The surface covered by the binder in this case combined strands, loops and a short stretch of helix on the SbsA Ig-like domain-containing protein of a Poribacteria bacterium. The binder was a nanobody of 115 residues. All structures and binding effects described here were predicted by computation, and none was measured in a laboratory.

Target sequence: MVPPDHTSPEITGGTVFDGEEDVDPEVINGGGVIEITFSEEVSGNIALQTEGGDDVGWIGKVEGTKGTLELVKGKEIGNETTYVIKGRVADAAGNKTDVSITFTTKGKE

Starting nanobody: QVQLQESGGGLVQAGGSLRLSCAVSGITSSDYRDYWYRQAPGKQRELVAIIFSNGFLFYADSAKGRFTISRDNTKNTVYLQMDNLKPEDTAVYYCNARTRRGNYWGQGTQVTVSS

Residues are numbered sequentially along each chain, without an antibody numbering scheme. On the target, strands supplied Thr12 to Gly14, Val33, Glu35 to Thr37 and Lys66. Loops supplied Thr15 to Asp18 and Glu20, and the helical part supplied Glu26, Val27, Gly30 and Gly31. All mutations were made in the binder.

The first variant introduced T99I into CDR3. The starting design could not be placed reliably on the target, so Thr99 had no assignable contacts. The mutation made no appreciable difference to predicted binding and was not kept. Ile99 only grazed the target's Phe17, probably too lightly for its added hydrophobic surface to matter.

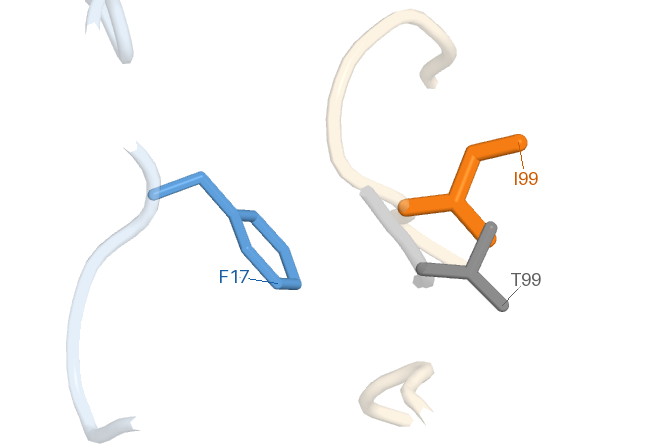
T99I beside the target's Phe17, with the old side chain in gray, the new one in orange and target residues in blue. In every panel, a dashed line is a polar contact in that particular model; some don't hold up in repeat predictions, and the text doesn't count them.

N54T replaced Asn54 in CDR2 of the starting design, another residue without a defined partner. Once it was in the sequence, predicted affinity was far higher, and this became the best design so far. The binder now had a defined position, with Thr54 resting against the target's Gly14, Glu35 and Thr37 and hydrogen bonding to Glu35. Threonine carries a hydroxyl and a methyl group on one short branch, which plausibly let it both bond to the acid and fit closely against the strands.

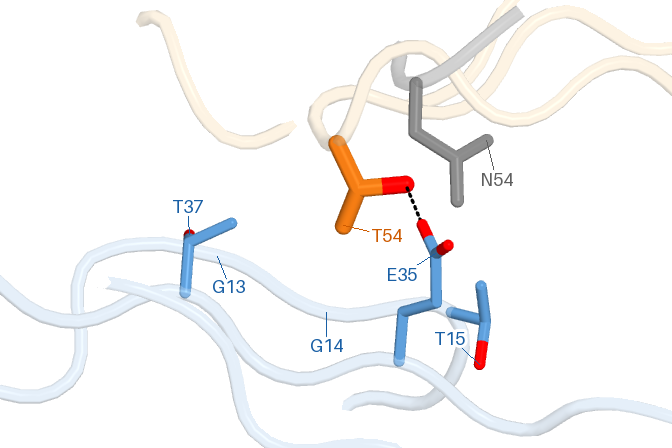
N54T with target residues Gly13, Gly14, Thr15, Glu35 and Thr37.

F52V and F56D together removed two aromatic rings from CDR2. Phe52 had lain against the target's Thr15, and Phe56 against Thr15, Gly31, Val33 and Glu35. The variant was predicted to bind far more loosely than the best design so far. No reliable binding position remained. Lost nonpolar surface and a new negative charge near Glu35 were both plausible causes.

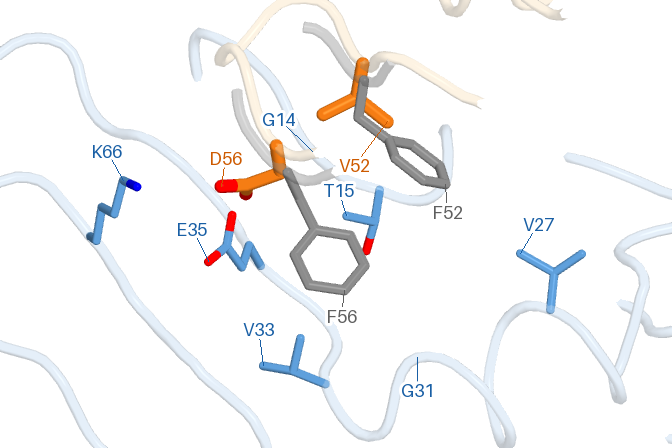
F52V and F56D laid onto the earlier design's pose, with target residues including Thr15, Gly31, Val33 and Glu35.

F56W alone enlarged the ring that had touched the target's Thr15, Gly31, Val33 and Glu35. Carrying it, the binder was expected to bind far worse. Of those partners, Trp56 retained only Gly31, which suggested that the indole was too bulky to settle where the phenyl ring had been.

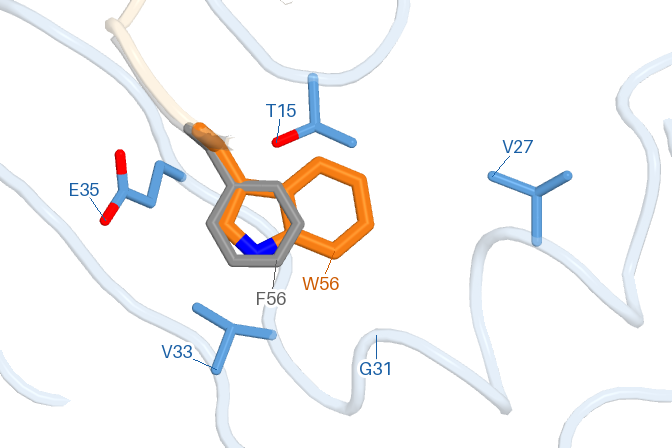
F56W with target residues Thr15, Val27, Gly31, Val33 and Glu35.

I50L in CDR2 was paired with R100D in CDR3. Ile50 had contacted the target's Val27, and Arg100 its Phe17. Predicted binding deteriorated sharply, and the model no longer settled on an arrangement of the two proteins. Aspartate reversed a charge near the target's acidic loop, while leucine altered the branching at a hydrophobic contact. Either could have been responsible.

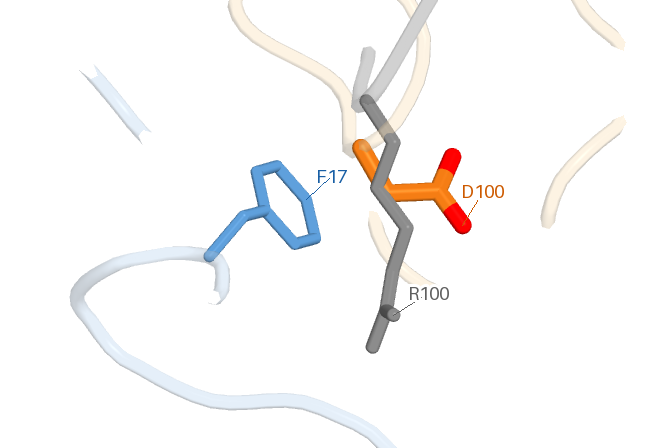
R100D beside the target's Phe17.

Another variant combined R33K in CDR1 with F52W. Arg33 had lain against the target's Phe17 and formed a salt bridge with Glu20, while Phe52 had touched Thr15. The pair made the binder bind far worse in the prediction, leaving no dependable complex to inspect. Lysine preserved the charge but not arginine's flat guanidinium group, and tryptophan needed more room, so both changes may have disturbed the fit.

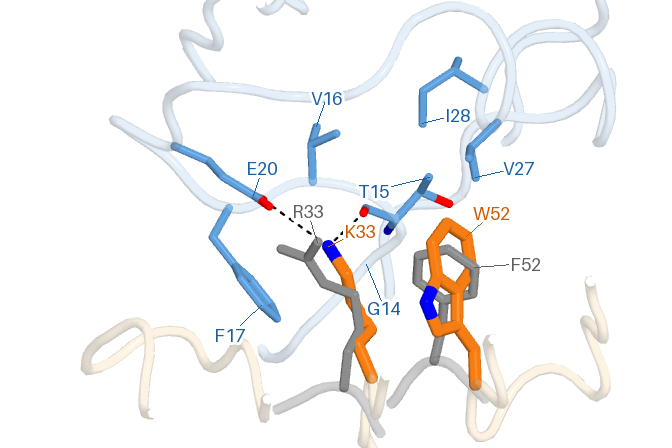
R33K and F52W with target residues including Thr15, Phe17 and Glu20.

F56R and R100G replaced the ring spanning the target's Thr15, Gly31, Val33 and Glu35, and the arginine beside Phe17. With both in the sequence, computed affinity was lower. Arg56 reached only Val33 and Glu35, Gly100 scarcely met Phe17, and the binder's Arg98 lost its salt bridge to Glu20. Any attraction between Arg56 and Glu35 apparently failed to offset these losses.

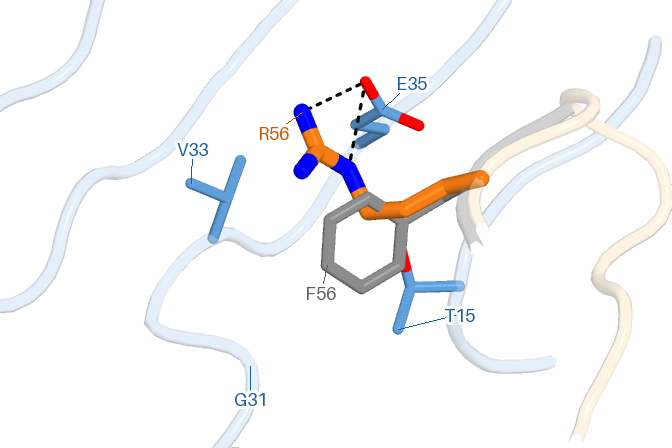
F56R with target residues Thr15, Gly31, Val33 and Glu35.

D31P in CDR1 came with T99V in CDR3. Asp31 had rested on the target's Phe17, which Thr99 only brushed. The predicted complex was much looser than that of the best design so far. Pro31 made no lasting contact, and Val99 remained marginal. The binder's Tyr32 moved against Phe17, but Arg33 lost that contact and Phe56 left Thr15 and Val33. Proline's restricted backbone may have reshaped CDR1, although its effect was not isolated.

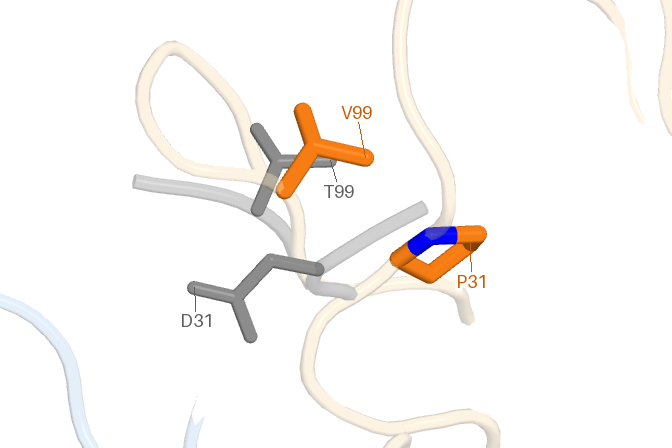
D31P and T99V, with the old binder laid onto the new pose and no target residue close enough to be drawn.

R33Q removed the charge from the residue that touched the target's Phe17 and paired with Glu20. Carrying it, the binder was predicted to bind much like the best design so far, and Arg33 was retained. Gln33 kept the Phe17 contact and hydrogen bonded to the backbone of Gly14. The salt bridge thus seemed replaceable, perhaps because the new bond compensated for it.

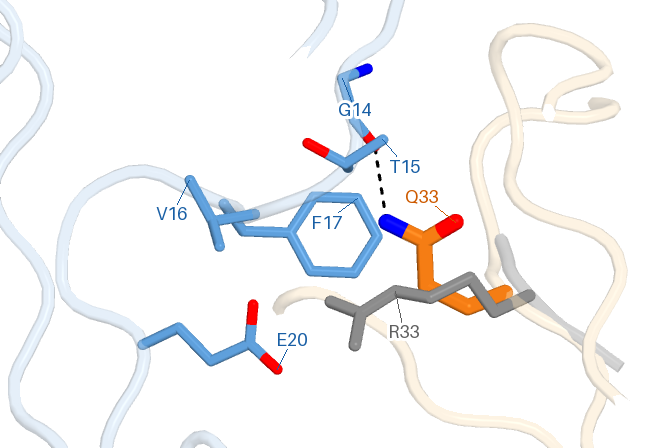
R33Q with target residues Gly14, Thr15, Val16, Phe17 and Glu20.

R33I and F52K put a hydrophobic residue in place of the arginine at the target's Phe17 and Glu20, and a charged one in place of the ring at Thr15. Modelled binding deteriorated greatly, and the binder could not be positioned with confidence. Isoleucine offered no side-chain hydrogen bonds, and lysine may have been costly to bury, but their shares of the loss could not be separated.

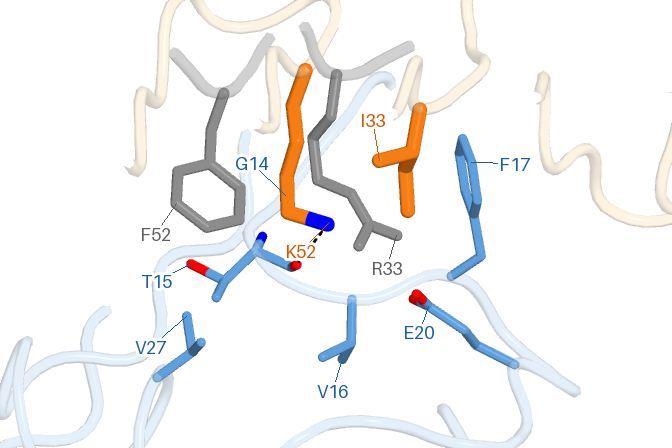
R33I and F52K with target residues including Thr15, Phe17 and Glu20.

R33K was then made alone, again replacing the arginine that met the target's Phe17 and Glu20. It weakened predicted binding, though less than it had in combination with F52W. Lys33 kept both interactions and hydrogen bonded to the backbone of Thr15, so its own contacts did not explain the result. Elsewhere, the binder's Phe56 lost Thr15 and Glu35, and Arg98 lost its bridge to Glu20. A conservative substitution had apparently unsettled other parts of the interface.

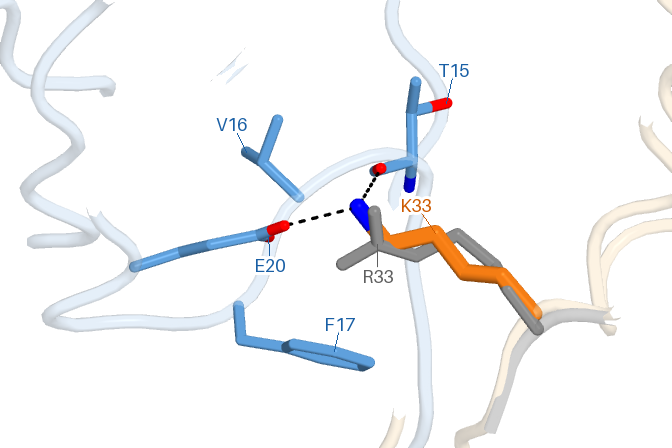
R33K with target residues Thr15, Val16, Phe17 and Glu20.

F58Y in CDR2 was combined with R98K in CDR3. Phe58 had covered the target's Val27, Gly30 and Gly31, and Arg98 had formed a salt bridge with Glu20. With these mutations in place, predicted affinity was higher, and both were carried forward. Tyr58 covered the same helical patch, where glycines allow a ring to approach the backbone closely. Lys98 kept the bridge and also lay against Phe17. That added contact may have helped, but neither mutation was tested alone.

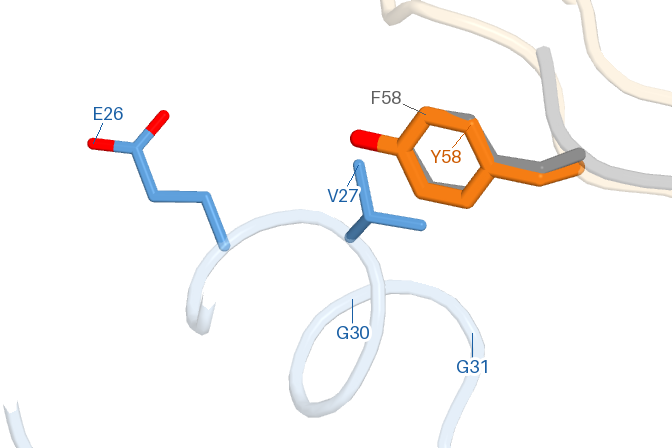
F58Y with target residues Glu26, Val27, Gly30 and Gly31.

On this new background, F56L exchanged the ring touching the target's Thr15, Gly31, Val33 and Glu35 for a smaller aliphatic group. The variant was predicted to bind more tightly and became the best design so far. Leu56 contacted only Glu35, so a wider footprint was not the explanation. Taken with the tryptophan result, this suggested a position with limited room, where a compact side chain let the rest of CDR2 sit more comfortably.

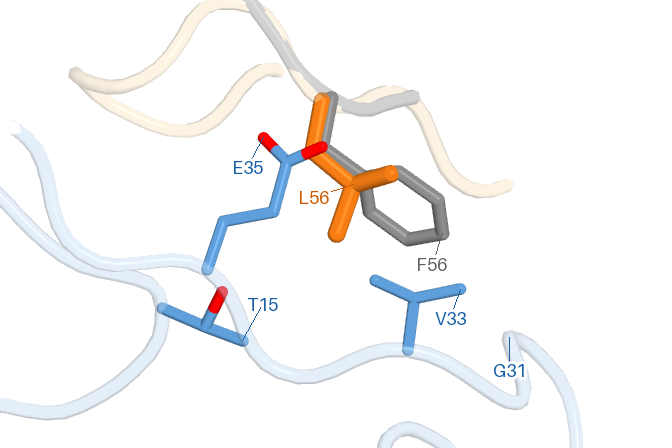
F56L with target residues Thr15, Gly31, Val33 and Glu35.

F52Q substituted a polar amide for the ring against the target's Thr15. Carrying this single mutation, the binder was expected to bind far worse than the best design so far. It no longer adopted a reliable position. Although Phe52 had just one clear partner, its flat nonpolar face seemed important for seating CDR2.

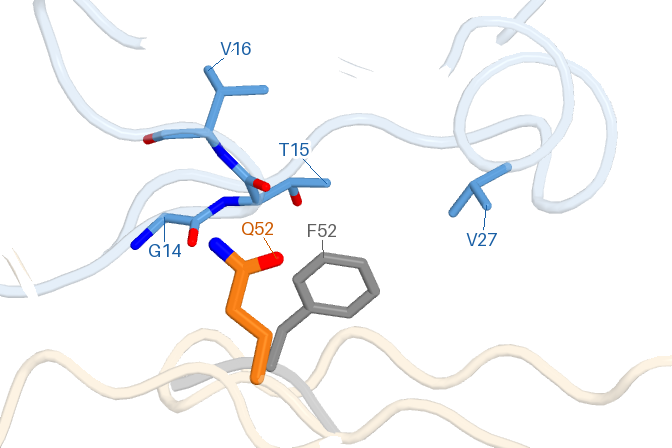
F52Q laid onto the earlier design's pose, with target residues Gly14, Thr15, Val16 and Val27.

F52L and T54G replaced that same ring at Thr15 and the threonine that touched the target's Gly14, Glu35 and Thr37. Predicted binding deteriorated steeply, again with no well-defined complex. Glycine could not supply threonine's side-chain hydrogen bond to Glu35, and leucine lacked the ring's shape. Because they came together, whether leucine alone would serve remained open.

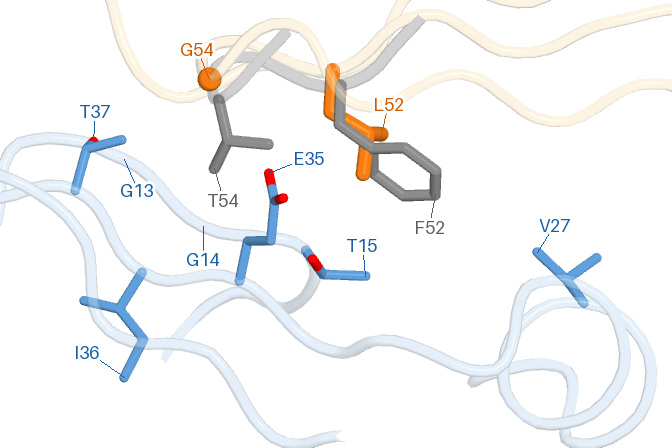
F52L and T54G laid onto the earlier design's pose, with target residues including Gly14, Thr15, Glu35 and Thr37.

D31N and Y32E altered adjacent residues of CDR1. Asp31 had contacted the target's Phe17, while Tyr32 had only skimmed it. The mutations made the binder bind better in the prediction, and both joined the best design so far. Asn31 kept Phe17 and also reached Gly13, whereas Glu32 made no persistent contact. The pair may have helped by moving a negative charge from a contact position to one clear of this acidic surface, though neither change could be credited separately.

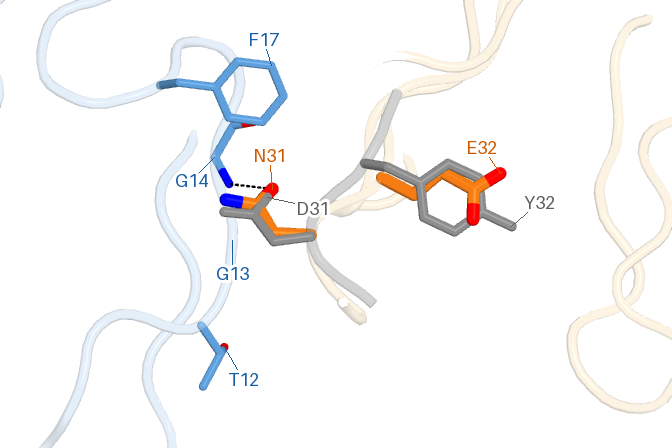
D31N and Y32E with target residues Thr12, Gly13, Gly14 and Phe17.

F52Y was paired with R100E. Phe52 had rested on the target's Thr15, and Arg100 had lain against Phe17 while hydrogen bonding to the backbone of Asp18. Once both were in the sequence, computed affinity was far lower. The binder shifted, leaving Tyr52 in only faint contact with Gly14 and Thr15, and Glu100 without a stable partner. Its Ile50 also lost Val27, and Tyr58 lost Gly30. Repulsion from Asp18 and Glu20, a poorly accommodated hydroxyl, or both could have caused the displacement.

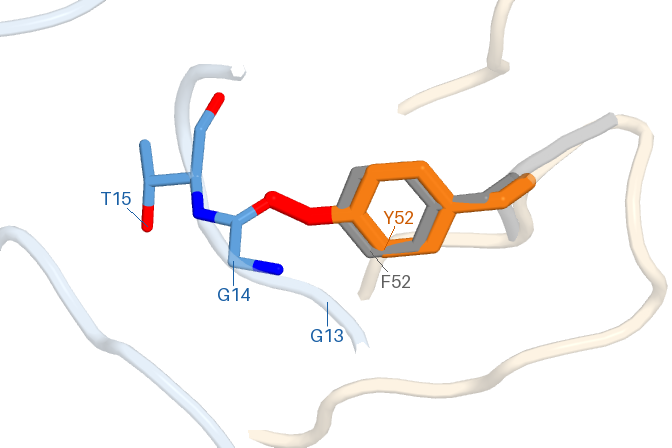
F52Y, with the old binder laid onto the new pose, beside target residues Gly13, Gly14 and Thr15.

The best design overall carried D31N, Y32E, N54T, F56L, F58Y and R98K. It was predicted to bind far better than the starting nanobody, through a confidently modelled interface.

Final nanobody: QVQLQESGGGLVQAGGSLRLSCAVSGITSSNERDYWYRQAPGKQRELVAIIFSTGLLYYADSAKGRFTISRDNTKNTVYLQMDNLKPEDTAVYYCNAKTRRGNYWGQGTQVTVSS

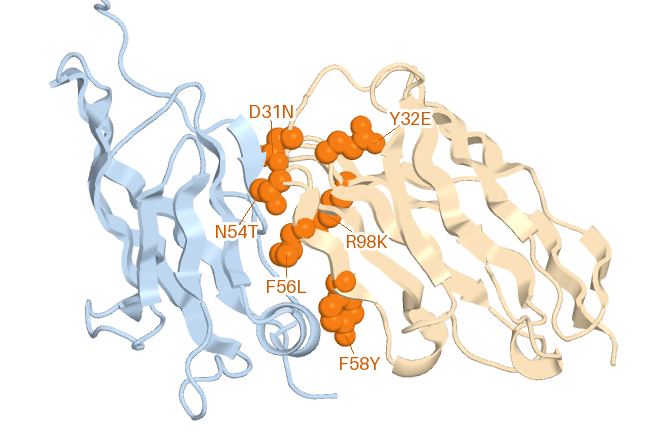
The whole final complex, with the target in pale blue, the binder in pale orange and side chains that differ from the start as orange spheres.

On this target, the predictions favored a closely fitted CDR2 across the strands and helix. Binder position 54 called for threonine, small and able to hydrogen bond to the target's Glu35, while neighboring Ser53 bonded to the backbone of Gly14. Position 52 was best left as phenylalanine against Thr15: every variant that replaced it fared far worse, although only glutamine was tested alone. Position 56 favored a compact hydrophobic residue, with leucine touching Thr15 and Glu35 in the final model. Ile50 and the aromatic Tyr58 covered Val27, with the ring extending to Gly30.

Around the target's Phe17, the predictions favored polar and basic side chains. Neutral Asn31 touched that ring and Gly13. Arg33, Lys98 and Arg100 combined contact with Phe17 with polar interactions, the first two pairing with Glu20 and the third bonding to the backbone of Asp18. Glutamine was tolerated at position 33, and position 99 appeared peripheral.

The predictions argued against tryptophan at 56 and lysine at 33 and, less certainly because they came in pairs, against proline at 31, charged residues at 56, and acids or glycine at 100. Throughout, side-chain fit was a better guide to predicted affinity than charge or the extent of contact alone.